# Minibinder mutations against a bacterial abasic site processing protein

An isoleucine on a helix near the target's N-terminus stands out in this site, ringed by side chains from the binder's second and third helices. The target is a bacterial abasic site processing protein, and the binder is a three-helix design of 63 residues. All structures and binding changes here come from a computational prediction of each variant's interface, and none is measured.

Target sequence: MMKFLKNTILCRKIVSLRKNPMCGRYSFAALAEEVENRFHIKIDGSTWKVRYNCAPTQELAVITNEEPGKISYLRWGLIPSWAKDAAIGNKLINARSESAAEKPAFKNSISSRRCLVLSNGFYEWKKVGKIKIPMFITLKEHPLFAMAGIWDRWSAPGDINIETFSILTMKPNEIMSTIHNRMPVILSPSIERKWLETSDPEMQKKLCISPNSSAMQMHQVSTLVNSPATDHPDLIRPVGGEQASLF

Starting binder: MEVTEEQFETFLEIMDMEPEEPEERAAALHLARIFLRQRAKGYGLEEALDLVDEFMAEQEELA

This is the structural model for those sequences.
Amino acid sequence: MMKFLKNTILCRKIVSLRKNPMCGRYSFAALAEEVENRFHIKIDGSTWKVRYNCAPTQELAVITNEEPGKISYLRWGLIPSWAKDAAIGNKLINARSESAAEKPAFKNSISSRRCLVLSNGFYEWKKVGKIKIPMFITLKEHPLFAMAGIWDRWSAPGDINIETFSILTMKPNEIMSTIHNRMPVILSPSIERKWLETSDPEMQKKLCISPNSSAMQMHQVSTLVNSPATDHPDLIRPVGGEQASLF
Amino acid sequence: MEVTEEQFETFLEIMDMEPEEPEERAAALHLARIFLRQRAKGYGLEEALDLVDEFMAEQEELA
């Protein structure tokens, strides 16, 4: 039986530590040709897959600084190389850009192992009273974009390496602040290569700049996205507000 | 129980906590001690986290 807290002040502070979960869903759905042209890479069309509901624990498309000319598939949920229990990765899906260089879980990865996490939009749940409304967020002028990521290689039993990644987050811009207190670090095309190449913490911080709110847009989507098992083009389709509110 | 700085910082990242005030930091450290005690008893990482979550839920009812 866990020890009860008898201090009312400490009890209230434990309650205040409860936070809204960070963004844990995105989409990466595009034609292989579009991705090749956008990121200047080659894709083996026989293995190309799209996914409208990218979720933690899935192996998802990134471009690593180790192999910047191609797509690699890494598991979402970073397992630090020093970890003794791989389950830690289920909890390390995001890294705060303001402090990642100082955190035991992330400092080695941000120093040596950076990646681009490829996306055509991400989901965030807007809290309205007691309900959560799923929103799909995109960039107006960049249908495909990269979020800043970090990755690590963990040695599993049997000489098998597991490669995993985490998405960097930052303070939200004005539009994102209406729905969450964090946003992913979205890289402009001109700085994507620099993100992959720089190990300098001060330069890394300078690259973590949010887009202008005017460059972003969002719309409500179906609650079908709530289940990570659902993977369908309709997940990114705008839904009618009046009909959705009746349910 | 003695909690190293590295253990505490790792716990905060796992729980997605960013305590800003001394009282919040003290509360988070208490949760980290609970977590580490469960791990020392042999509970797996996710089982120990579930026990911390149950403890936090019980505190919400009392608050």

Each candidate is compared with its parent, the best design up to that point.

## I14->V

The mutation I14->V, in the binder's first helix, leaves predicted binding about the same. Valine is one carbon smaller but still lies against target I88 and K91. Elsewhere, binder R39 loses its salt bridge to target D85 at no evident cost. The parent stays.

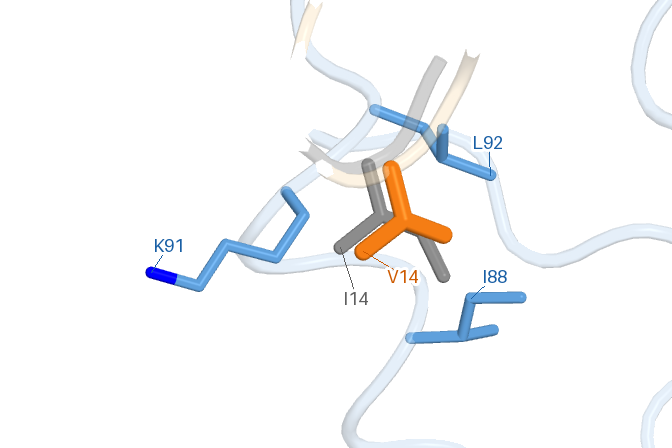
Binder I14->V beside target I88, K91 and L92, with the old side chain gray, the new one orange and target residues blue. Here and below, any dashes link polar atoms that lie close in one sampled model; only those that persist from model to model count as bonds in the text.

## E9->Y

The candidate with E9->Y, also in the first helix, underperforms in silico and is dropped. The parent's glutamate pairs with target K103 and rests on P104. Tyrosine lacks the negative charge, which may explain the decline, but the model cannot place this candidate reliably.

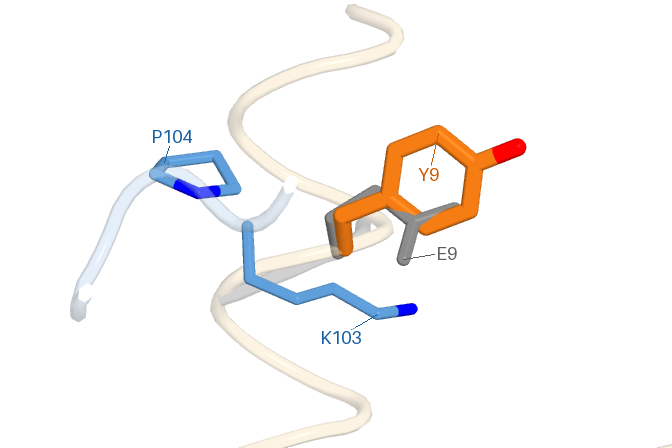
Binder E9->Y with target K103 and P104.

## I14->M

Binder I14->M is predicted to boost binding. Methionine keeps the same partners, target I88 and K91, while binder D16 loses contact with target M22. The longer, unbranched chain plausibly fits better against the isoleucine and the lysine's hydrocarbon stem. This candidate becomes the parent.

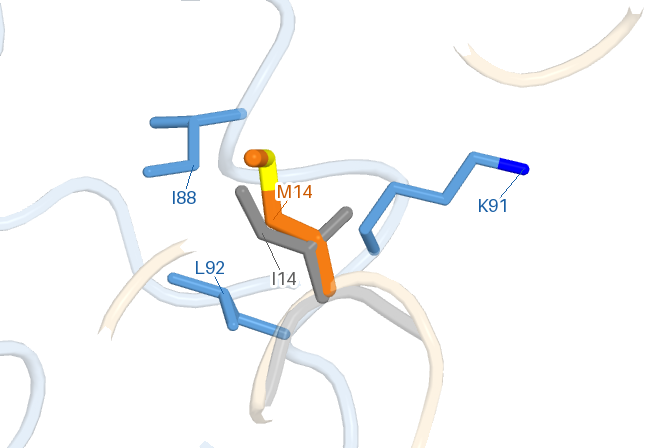
Binder I14->M with target I88, K91 and L92.

## M17->L

M17->L, in the loop after the binder's first helix, performs on a par with the parent in silico. Either hydrophobic side chain meets target L17. Binder E21 loses its salt bridge to target K13, and binder F55 leaves target M2 and L5, with little net effect. Methionine is retained.

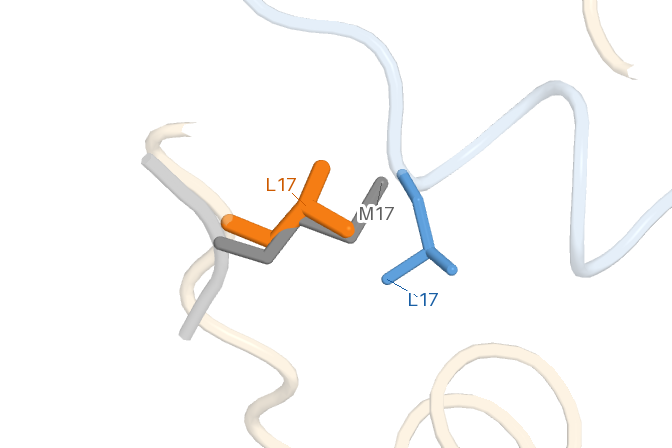
Binder M17->L next to target L17.

## E46->Q and M56->Q

Together, the third-helix mutations E46->Q and M56->Q are predicted to diminish binding. Binder E46 sits against target A87 and hydrogen-bonds to N90, whereas its replacement only grazes N90 and K91. Binder M56 lies on target I14 and R18. Glutamine there keeps R18 but trades the hydrophobic contact with I14 for a hydrogen bond to its backbone.

Either change could be responsible, and new contacts from binder E13 and E58 to target A105 and F4, respectively, do not compensate. Neither mutation is kept.

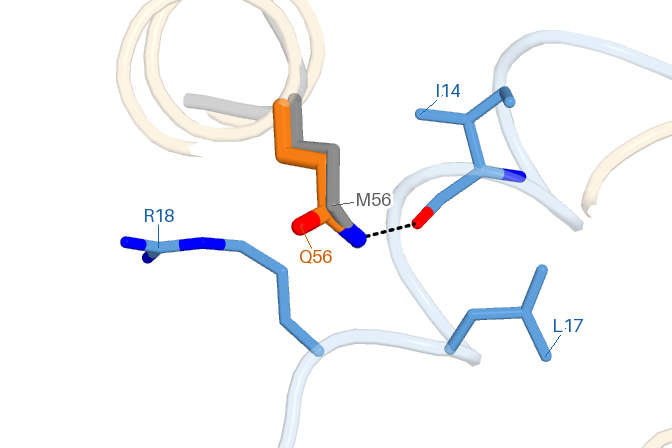
Binder M56->Q with target I14, L17 and R18.

## E21->L

Predicted binding holds steady with the binder loop mutation E21->L. The salt bridge to target K13 gives way to a glancing contact, which suggests that this ion pair contributes little. The parent is unchanged.

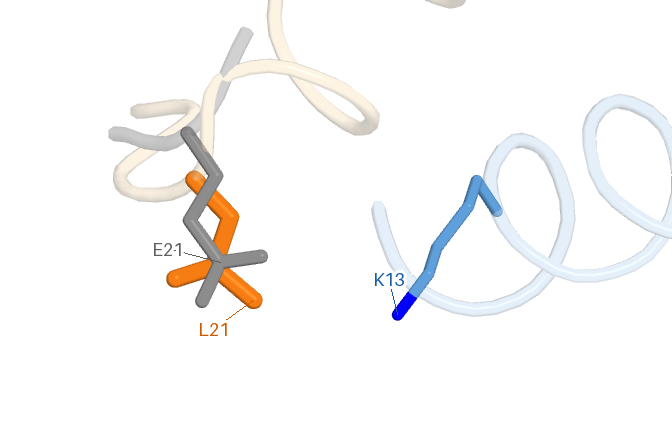
Binder E21->L near target K13.

## E46->L

With E46->L in its third helix, the binder outperforms the parent in silico. Leucine gives up the hydrogen bond to target N90 but rests against A87, N90 and now K91. Binder F55 and Q59 lose contacts near the target's N-terminus. The patch around target A87 seems to reward nonpolar coverage more than a hydrogen bond, consistent with the weak contact glutamine makes there. The mutation is carried forward.

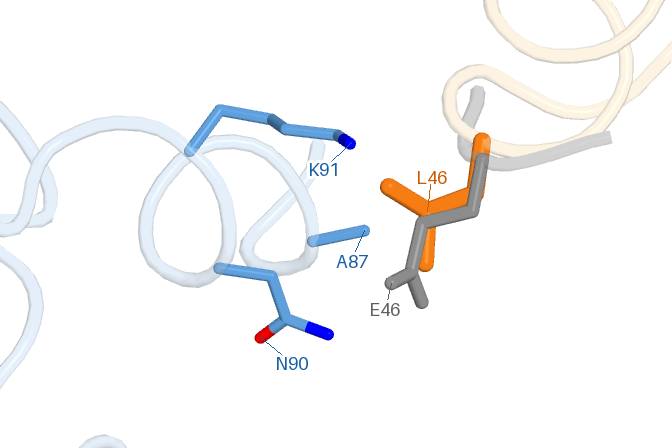
Binder E46->L with target A87, N90 and K91.

## T10->W and M14->V

Combining T10->W and M14->V in the first helix is predicted to diminish binding sharply. Threonine only brushes target W82, I88 and P104, while tryptophan presses on I88. Valine keeps methionine's partners, target I88 and K91.

Nearby, binder E9 and E13 lose their salt bridges to target K103, and E9 leaves target P104. Binder E13 gains contact with target A105, and binder D50 pairs with target K91. The bulky ring may displace the helix, but the loss of methionine may also contribute. Both mutations are discarded.

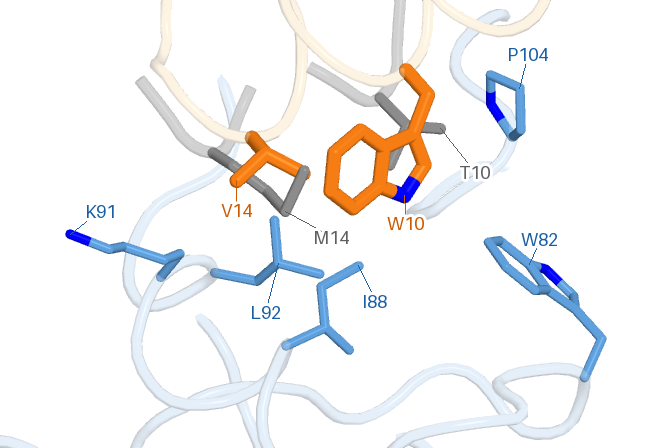
Binder T10->W and M14->V among target W82, I88, K91, L92 and P104.

## L45->R

The third-helix mutation L45->R underperforms by a wide margin in silico. The parent's leucine nestles against target D85 and I88, and the arginine candidate has no dependable modelled placement. Although target D85 offers an opposite charge, a long, charged side chain probably fits this spot poorly. Leucine stays.

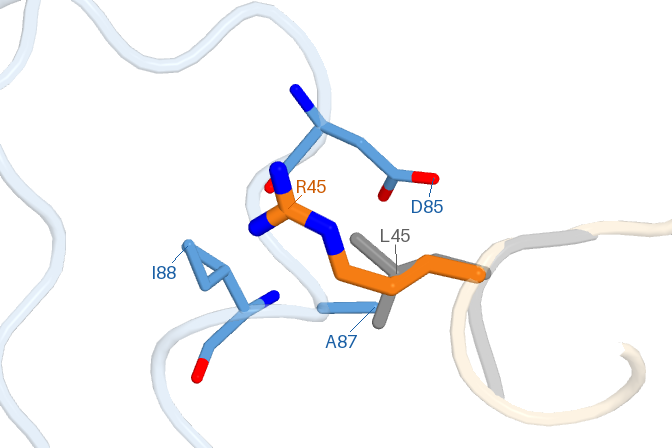
Binder L45->R, laid onto the parent's pose, with target D85, A87 and I88.

## M14->I

Restoring the binder's starting residue with M14->I is predicted to diminish binding. Isoleucine still meets target I88 and K91, but binder L46 no longer reaches that lysine. This supports the idea that methionine's reach and flexibility suit the patch better than a shorter, branched chain. The parent keeps M14.

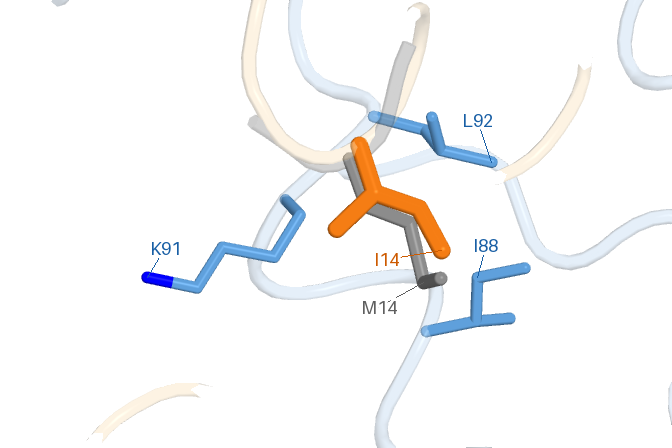
Binder M14->I with target I88, K91 and L92.

## E60->D

E60->D, late in the binder's third helix, makes little difference to predicted binding. The shorter aspartate preserves both the contact with target V15 and the salt bridge to R18, so either acid appears adequate. The mutation is not adopted.

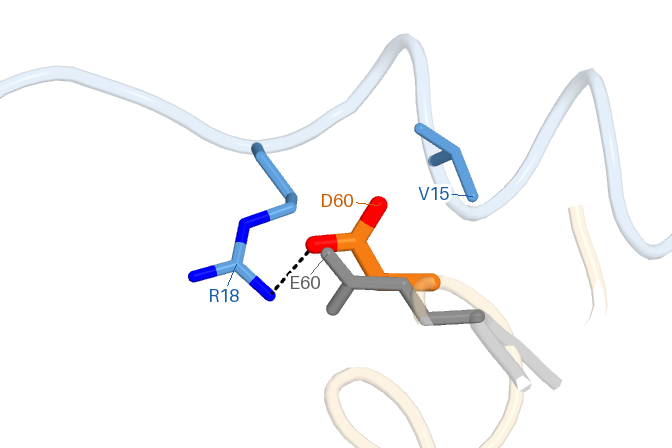
Binder E60->D with target V15 and R18.

## T10->S

The first-helix candidate T10->S underperforms heavily in silico and is set aside. Removing a methyl group reduces the faint contacts with target W82, I88 and P104 to I88 alone. Binder E13 shifts from target K103 and F106 to A105, and binder E18 gains a hydrogen bond to target S99.

Threonine's own light contacts hardly explain so large a drop. Because binder E13 shifts similarly in the tryptophan candidate, threonine's size and shape may help seat the helix.

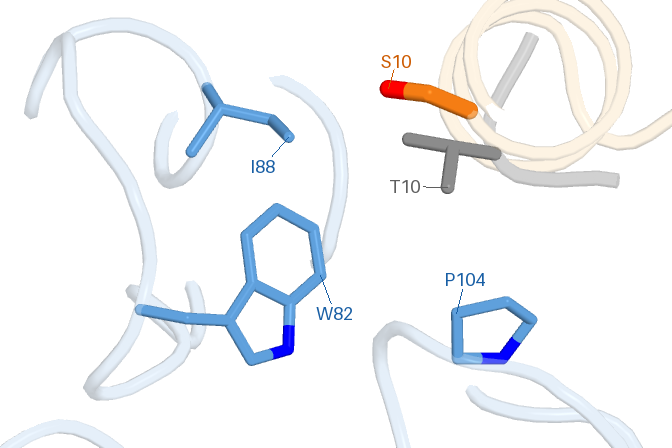
Binder T10->S with target W82, I88 and P104.

## E24->S

In the binder's second helix, E24->S is about neutral in silico. Both side chains merely skim target K13, S16 and L17, as expected of a peripheral position. Binder F55 and L62 pick up contacts near the target's N-terminus without apparent benefit, and the parent stays.

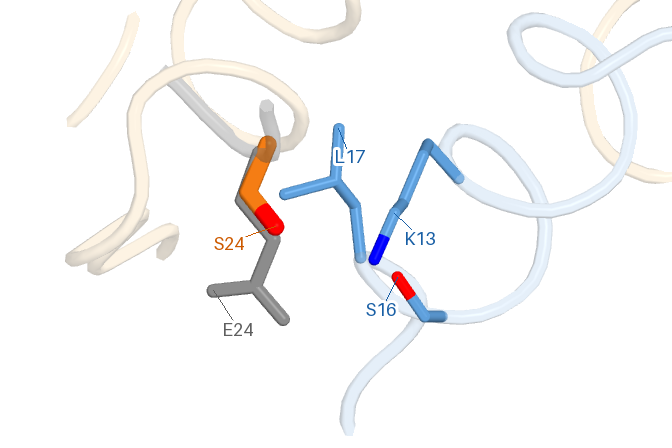
Binder E24->S with target K13, S16 and L17.

## Q59->A

Trimming the third helix's glutamine with Q59->A leaves predicted binding level. Alanine still touches target C11 and I14, suggesting that the amide is dispensable, although binder L31 loses contact with target I14. Glutamine is retained.

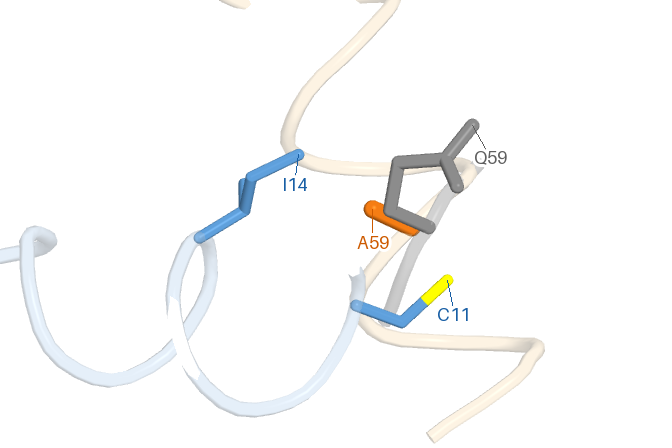
Binder Q59->A with target C11 and I14.

## E13->S and M56->R

Pairing E13->S in the first helix with M56->R in the third is predicted to boost binding. Serine keeps the contact with target F106 but gives up the salt bridge to K103. Binder E18 takes over that lysine in place of its salt bridge to target R96, and also hydrogen-bonds to target S99. Binder D16 adds a backbone hydrogen bond to target R96, while binder E21 loses its pairing with target K13.

Like methionine, the new arginine lies against target I14 and R18, though it brings a positive charge close to the latter. The smaller serine may let the binder's acidic loop settle more favorably, but neither mutation is tested alone. Both pass into the new parent.

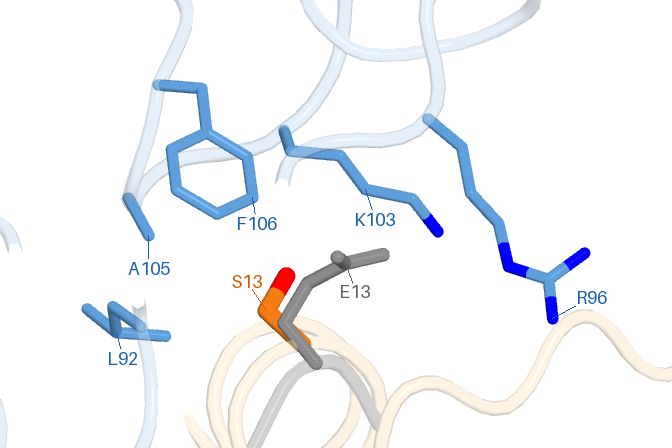
Binder E13->S with target L92, R96, K103, A105 and F106.

## M15->Q and E61->L

The candidate with M15->Q in the first helix and E61->L in the third roughly matches its parent in silico. Binder position 15 loses a marginal contact with target R18, and position 61 has no lasting partner before or after. Binder R56 also slips off target I14. Neither mutation is kept.

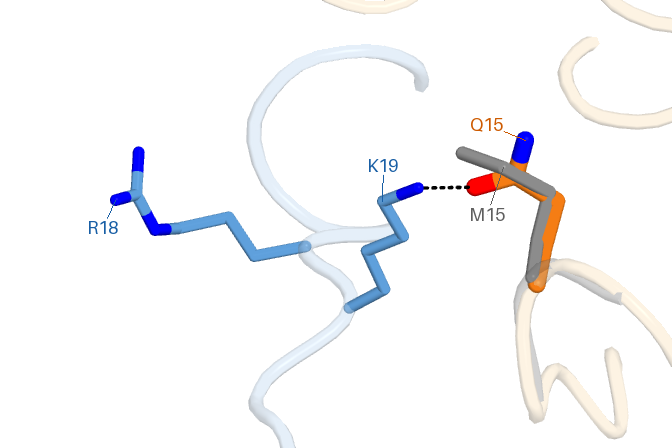
Binder M15->Q with target R18 and K19.

## The resulting design

The best design carries E13->S, I14->M, E46->L and M56->R. It far outperforms the starting binder in silico, and its interface is confidently predicted.

Final binder: MEVTEEQFETFLSMMDMEPEEPEERAAALHLARIFLRQRAKGYGLLEALDLVDEFRAEQEELA

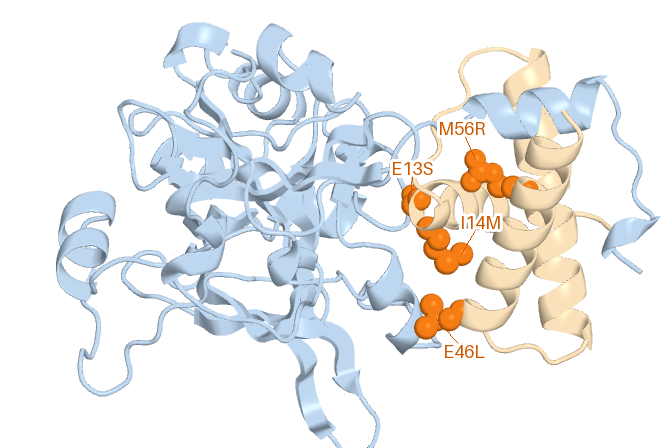
The whole final complex, with the target pale blue, the binder pale orange and side chains that differ from the start as orange spheres.

## What this target wants from a binder

The predictions favor hydrophobic coverage of the target's D85 to K91 stretch, with methionine at binder position 14 and leucines at 45 and 46. They also favor threonine at binder position 10, despite its light contacts, and acidic side chains at 9, 16 and 18 facing target K103 and R96, though only position 9 of these acids is tested directly. Binder S13 and R56 are favored as a pair. Nonpolar binder A27 and L31 cover target I14 in the model but remain untested.

The predictions argue against serine at binder position 10, arginine at 45, tyrosine at 9 and short, branched residues at 14. The T10->W with M14->V and E46->Q with M56->Q combinations are also disfavored. Binder positions 15, 17, 21, 24, 59, 60 and 61 tolerate the mutations tried, with no clear predicted gain.